Stepwise mutation of a nanobody against archease

The target is archease from Flavobacteriaceae, possibly a single domain of the protein: MNIRFLAHTADVRMELEGKSLQELYTLAVKGMGEILKKDFCTQSNNFSKNVTVDIHASDYTNLLIDFLSDVLSISYVEKAIFCSVHILEFSEYNIKAEIKGSDVKMFDEEIKAVTYHEANVYKDKEDQIWKTCIIFDI

The starting nanobody, numbered sequentially along its chain: QVQLVESGGGLVQPRGSLRLSCAASGFTSSIRLVSWYRQAPGKEREMVSTIVISTGLSNYSDSVKGRFTISRDNAKNTVYLHMNSLKPEDTAVYYCNAFARGGNPWGQGTQVTVSS

Backbone model:
């Protein structure tokens, strides 16, 4: 074979809205899980994996990126997808949470990075809803 | 950015031991996960062991489980691979790789040779 075209890595943009920052962070973990394997969290209701994470960062935007990056790393090591977040401590500078999920045989996608490029966690002035867009490098 | 440097490779007799080091520099606070890979001549690069920096959770390939231990020293920004009960089949170039904000850098590798 003298010429071959390979699958190219593409970005995935995840847009989220939440009534609170805690909800926004919870939805972010669920949304990342949906990228890793479609419908996994919807089809599973017995989460046997439980991990506590404790993340510190400089602001809510960097905190979210670092939190998602840590959850993703744990997903790869545990071969699991996390679907539930129980927040124990939360501020602009830290999140301590229990994440729960289940073993997975195979991921649908591999996420190479949770990027901070153009990421912004903000409260929309018009509707008072917390919003963000997170870009995943597939 | 993050740079990784492996060290500790060498020539060792079967059933011997070695400790590899993966020293990180640069933006080390962004490192979430460090993995050891190896590549034998003519073979594809394969995962050996992985550790989550924040938690210490780790896993191993079946071929090294029970013989190799991965550990971290976050104060020194260094991850270790403790290799025991070495076999000729463990002969390879060993690489560390990081999952970090801004990229997934590789080290340049360190040779491990187990004499047959």
């Amino acid at each position: 074979m003298n010429i071959r075209f390979l699958a190219h890595t593409a970005d995935v943009r995840m847009e989220l809205e939440g009534k609170s920052l805690q909800e926004l962070y919870t939805l972010a973990v669920k949304g990342m899980g949906e990228i890793l394997k479609k419908d996994f969290c919807t089809q599973s209701n017995n989460f046997s994996k439980n991990v506590t994470v404790d993340i510190h960062a400089s602001d809510y935007t960097n905190l979210l990126i670092d939190f998602l990056s840590d959850v993703l790393s744990i997903s790869y090591v545990e071969k699991a997808i996390f679907c539930s977040v129980h927040i124990l401590e939360f501020s602009e500078y830290n999140i301590k949470a229990e994440i729960k999920g289940s073993d997975v045989k195979m991921f649908d996608e591999e996420i190479k990075a949770v990027t901070y490029h153009e990421a912004n966690v903000y409260k929309d002035k018009e509707d008072q809803i917390w919003k963000t867009c997170i870009i995943f490098d597939i | 950015q993050v740079q990784l440097v492996e060290s500790g490779g060498g020539l060792v007799q079967p059933r011997g031991s070695l400790r590899l080091s993966c020293a990180a520099s640069g933006f080390t606070s962004s490192i979430r996960l460090v993995s050891w890979y190896r590549q034998a001549p003519g073979k594809e690069r394969e995962m050996v062991s992985t550790i989550v920096i924040s938690t210490g959770l780790s896993n191993y390939s079946d071929s090294v489980k029970g013989r190799f231990t991965i550990s971290r020293d976050n104060a020194k920004n260094t991850v270790y691979l403790h290799m025991n009960s070495l076999k000729p089949e463990d002969t390879a170039v060993y690489y560390c790789n990081a999952f970090a904000r801004g990229g997934n850098p590789w080290g340049q590798g360190t040779q491990v040779t187990v004499s047959s």

All structures and binding outcomes here are predictions from modeled complexes, not measurements.

Step 1 makes R101->W in CDR3 of the nanobody, where the arginine forms a salt bridge with target D66, hydrogen-bonds to N62 and rests against Y116. The variant is predicted to bind much more weakly, and the starting design remains the template, the best design so far. Tryptophan keeps only the Y116 contact, which apparently cannot make up for the lost polar interactions.

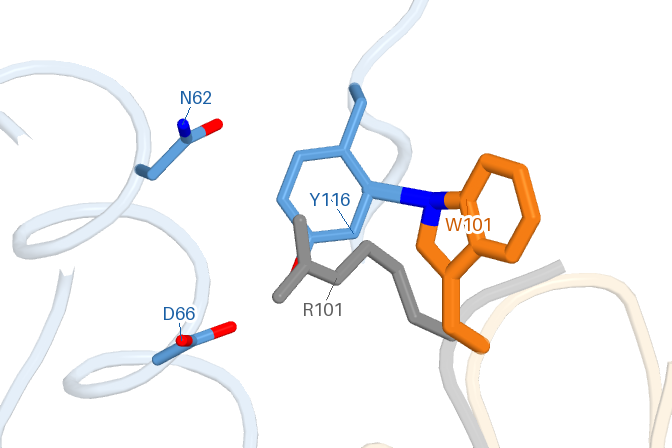
R101->W near target N62, D66 and Y116, with the old side chain gray, the new one orange and target residues blue. These views use one predicted model apiece and draw its polar contacts as dashes; the discussion ignores those that don't recur across predictions.

Step 2 tries L57->F in CDR2, replacing a leucine that lies against target V51 and E78. Computed binding goes down, so leucine stays. Phenylalanine keeps both contacts and also reaches I74, but its flat, rigid ring may fit this surface less well.

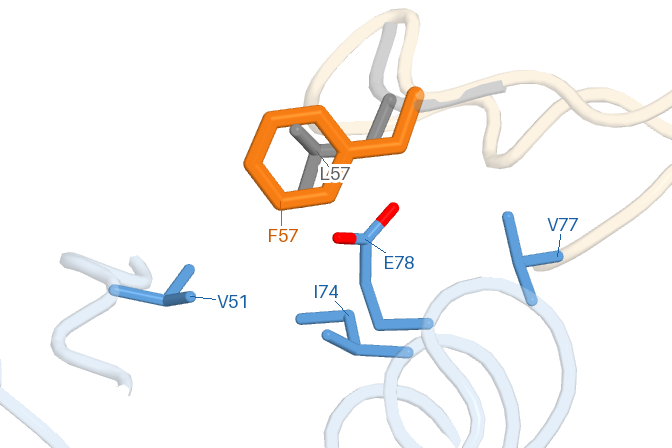
L57->F beside target V51, I74, V77 and E78.

In step 3, the CDR1 leucine that sits on target S73 undergoes L33->R. Predicted affinity is higher, and the variant becomes the template. Arginine hydrogen-bonds to S73 and packs against both it and Y76, while the nanobody's neighboring R32 switches its salt bridge from target D66 to D70. The gain could come from these changes or simply from removing leucine.

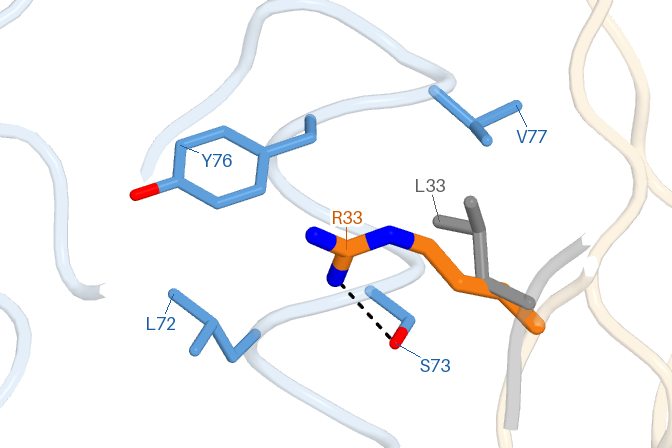
L33->R with target L72, S73, Y76 and V77.

Step 4 introduces F99->Y in CDR3, where the phenylalanine touches target S69, L72, K112 and A113. The predicted effect is positive, and the mutation is carried forward. Tyrosine gives up L72 and K112 but stays against S69 and A113, adding hydrogen bonds to S69 and the backbone of V114. Its hydroxyl probably anchors the ring between the target's helix and strand.

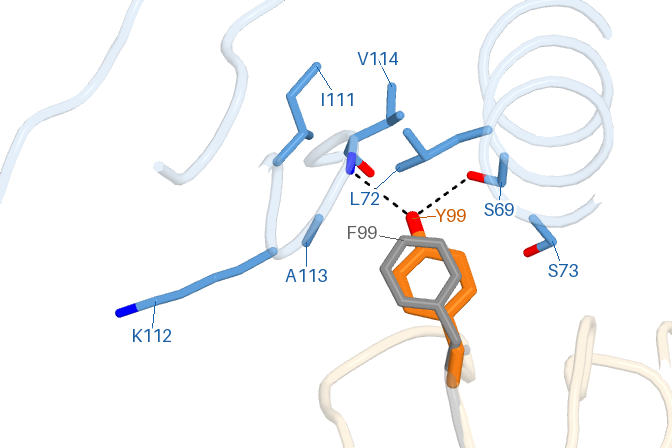
F99->Y among target S69, L72, S73, K112, A113 and V114.

Step 5 tests R101->L. In the current template, this arginine pairs with target D66 and both hydrogen-bonds to and leans on Y116. Computed binding drops sharply, and arginine is retained. Like tryptophan, leucine is left touching only Y116, which suggests that the position needs its positive charge opposite D66.

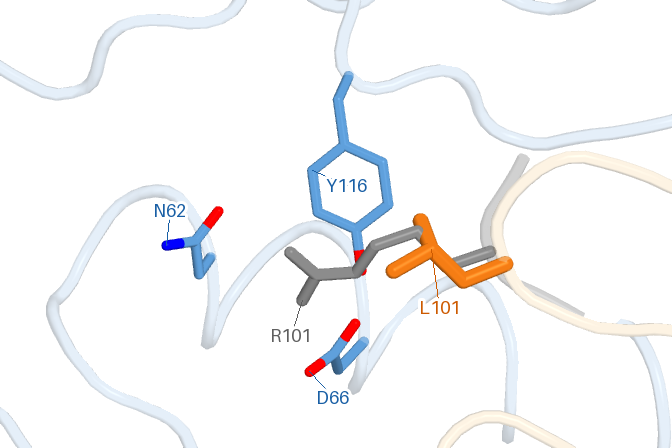
R101->L near target N62, D66 and Y116.

Step 6 makes S58->D at a CDR2 serine that only grazes target V77. Predicted affinity is far lower, and the template is unchanged. The model finds no reliable placement for this variant, so its contacts are unknown. Repulsion from the acidic target surface, which includes E78, is one possibility, but the serine's slight contact does not explain the loss.

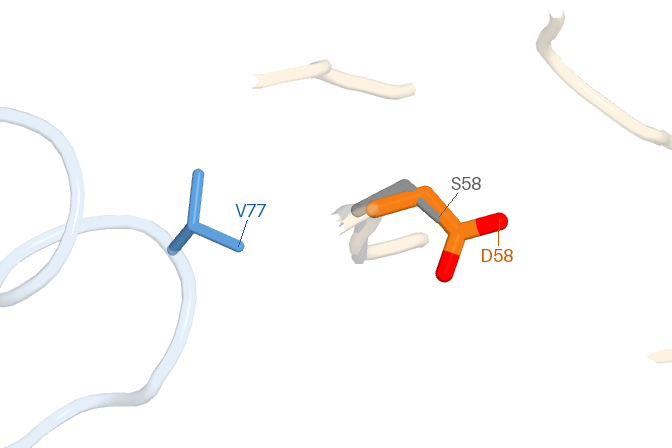
S58->D near target V77, with the variant overlaid on the template's pose.

Step 7 applies R33->K to the arginine that hydrogen-bonds to and lies against target S73. The variant is predicted to bind far more weakly and is set aside. Its binding mode is uncertain, leaving no contacts to compare. Since lysine is also positive, charge alone seems not to account for the earlier gain with arginine.

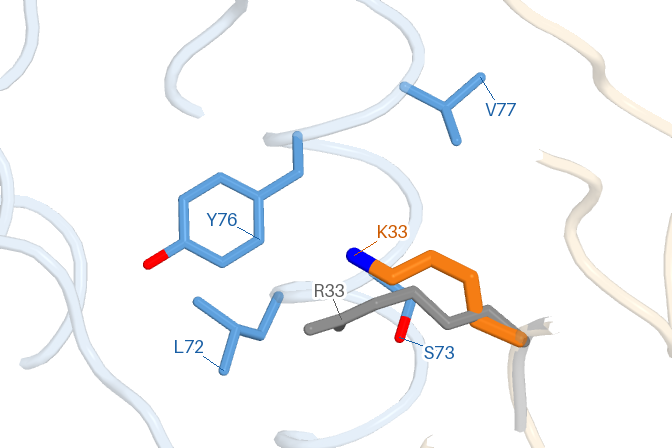
R33->K, superimposed on the template's pose, with target L72, S73, Y76 and V77.

In step 8, the mutation is T50->E, at a CDR2 threonine resting on target V77. The predicted effect is strongly negative, so threonine remains. No dependable complex emerges, but a longer, charged side chain would plausibly be costly to bury against a hydrophobic valine.

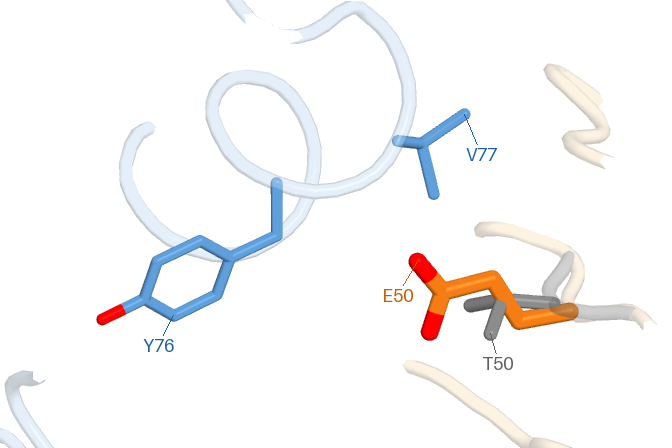
T50->E beside target Y76 and V77, placed on the template's pose.

Step 9 makes N104->S in CDR3, where the asparagine now only brushes target K112. Computed binding is essentially unchanged, and the template keeps asparagine. Serine has no persistent contact with the target, so this position probably contributes little in the current design.

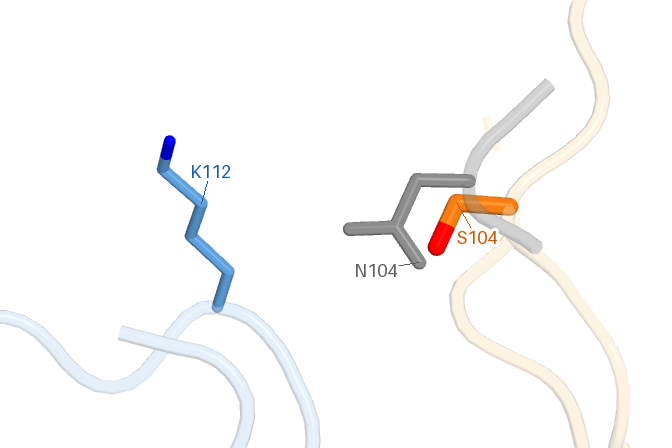
N104->S near target K112.

Step 10 tries R33->A, again replacing the arginine that sits on target S73 and hydrogen-bonds to it. The variant is predicted to bind more tightly and becomes the template. Alanine hardly reaches S73, so that hydrogen bond appears dispensable. A small side chain may let the surrounding residues settle without crowding, although the contacts do not explain why arginine beats leucine while lysine fares so poorly.

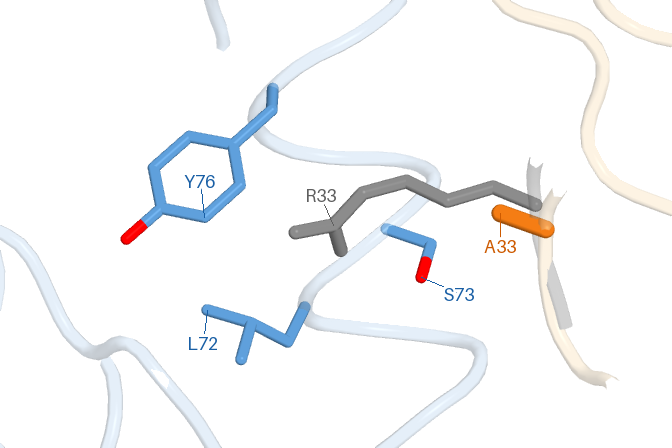
R33->A with target L72, S73 and Y76.

Step 11 repeats L57->F on the new template, in which leucine contacts target V51, I74 and E78. Computed binding goes down steeply, and leucine is kept. This time the variant cannot be placed with confidence. Leucine already reaches I74 here, so the ring may add bulk without offering a new contact.

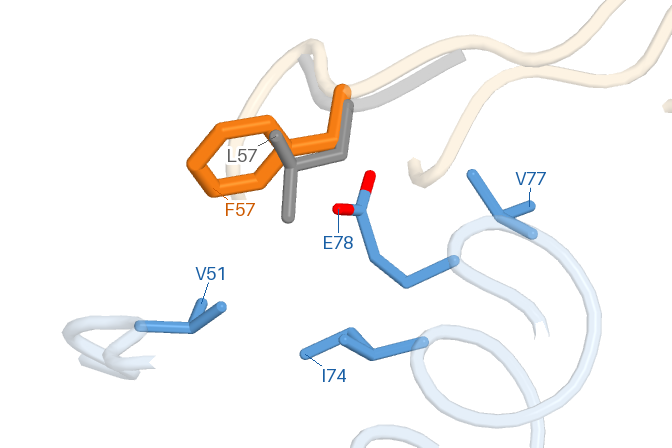
L57->F laid over the template's pose, beside target V51, I74, V77 and E78.

Step 12 introduces Y99->W. The tyrosine lies against target S69 and A113 and hydrogen-bonds to S69 and the V114 backbone. Predicted affinity is much lower, and tyrosine stays. Tryptophan lies instead against L72, S73, Y76 and K112, with a hydrogen bond to the K112 backbone. Elsewhere, nanobody R32 gains contact with target S69, and R101 with target I65. The larger ring apparently cannot take up tyrosine's position, and its new contacts do not compensate.

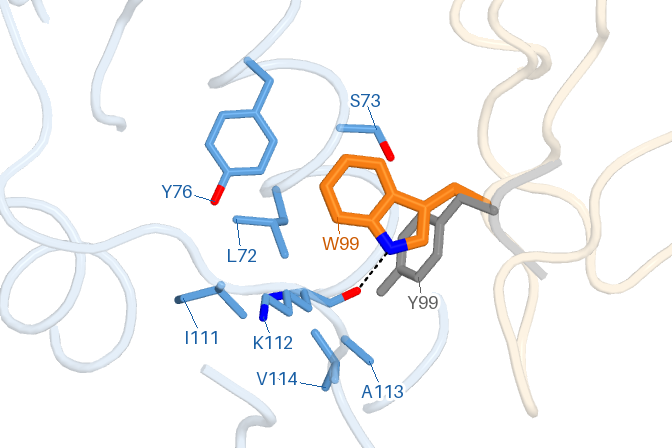
Y99->W among target L72, S73, Y76, K112, A113 and V114.

Step 13 makes S54->Y in CDR2 of the nanobody, where the serine hydrogen-bonds to target D70. The variant is predicted to bind much more weakly and is not kept. Tyrosine scarcely meets D70, although nanobody R101 gains a hydrogen bond to target Y116. The hydroxyl probably sits too far from the backbone to stand in for serine's.

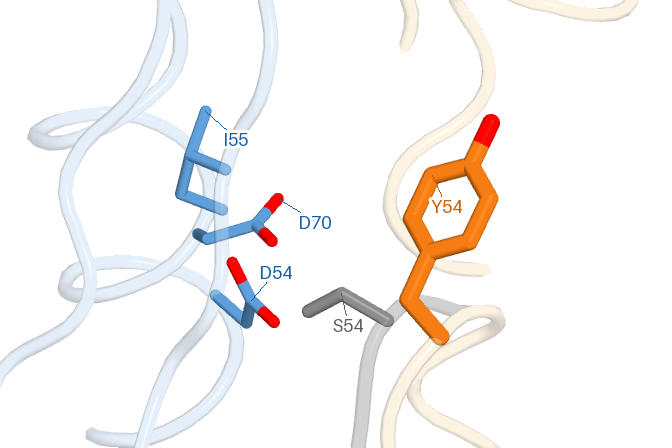
Nanobody S54->Y near the target's D54, I55 and D70.

Step 14 tests Y99->P, replacing the tyrosine that links target S69 with A113 and V114. The predicted effect is large and negative, leaving the template as it is. Proline makes only a glancing contact with K112, while nanobody R32 comes to rest on target S69 and D70. Losing the aromatic ring and both hydrogen bonds is the likely cause, and proline may also distort CDR3.

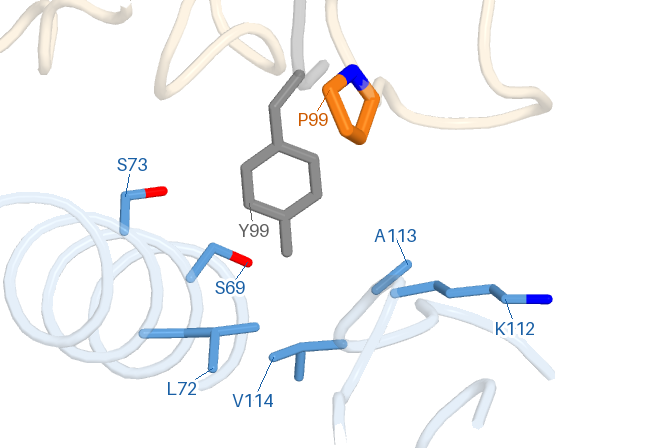
Y99->P among target S69, L72, S73, K112, A113 and V114.

In step 15, L57->Y changes the leucine that covers target V51, I74 and E78. Computed binding falls substantially, so leucine is retained. Tyrosine keeps V51 and E78 but loses I74, and nanobody R32 picks up a contact with target S69. Together with the phenylalanine results, this suggests that the site suits a branched aliphatic side chain better than a ring.

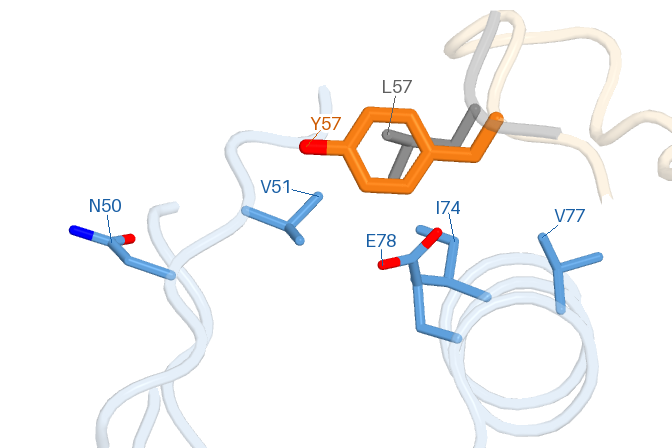
L57->Y beside target N50, V51, I74, V77 and E78.

Step 16 makes S54->A at the nanobody serine that hydrogen-bonds to target D70. Predicted affinity is far lower, and serine stays. The modeled pose is unreliable, so new contacts cannot be assigned. Alanine differs only in lacking the hydroxyl, which, taken with the tyrosine result, points to the D70 hydrogen bond as important.

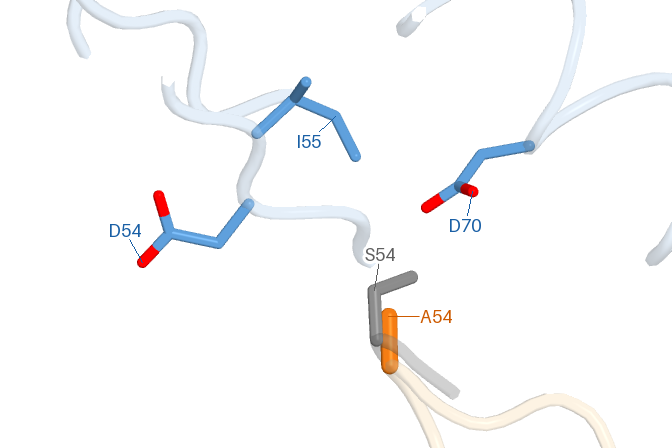
Nanobody S54->A, overlaid on the template's pose, near the target's D54, I55 and D70.

The best design is the template from step 10, which differs from the start by L33->A and F99->Y. It is predicted to bind much more tightly than the starting nanobody, and its interface is modeled with confidence: QVQLVESGGGLVQPRGSLRLSCAASGFTSSIRAVSWYRQAPGKEREMVSTIVISTGLSNYSDSVKGRFTISRDNAKNTVYLHMNSLKPEDTAVYYCNAYARGGNPWGQGTQVTVSS

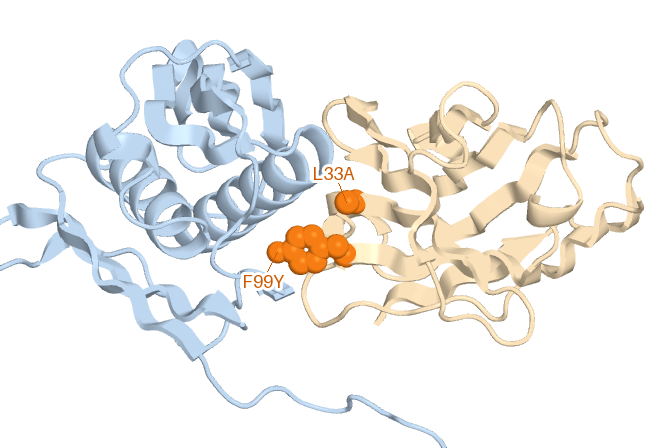
The final complex, with the target pale blue, the nanobody pale orange and the side chains that differ from the start as orange spheres.

Against this target, the predictions favor positive charge and a short hydrogen-bond donor opposite the acidic helix residues. Nanobody R101 pairs with target D66, and S54 bonds to target D70. R32, never mutated, forms salt bridges with both. At nanobody position 99, tyrosine is preferred, bonding to target S69 and the V114 backbone. The target's hydrophobic patch of V51, I74 and V77 is covered by modestly sized, uncharged nanobody side chains: T50, L57 and the unvaried V52 and N59, the last of which also bonds to the V77 backbone. At position 33, alanine does best despite making little contact, while position 104 accepts asparagine or serine.

The predictions disfavor hydrophobic replacements for nanobody R101, aromatic rings at 57, acidic residues at 50 or 58, lysine at 33, tryptophan or proline at 99, and tyrosine or alanine at 54. Touching more of the target does not by itself raise predicted affinity.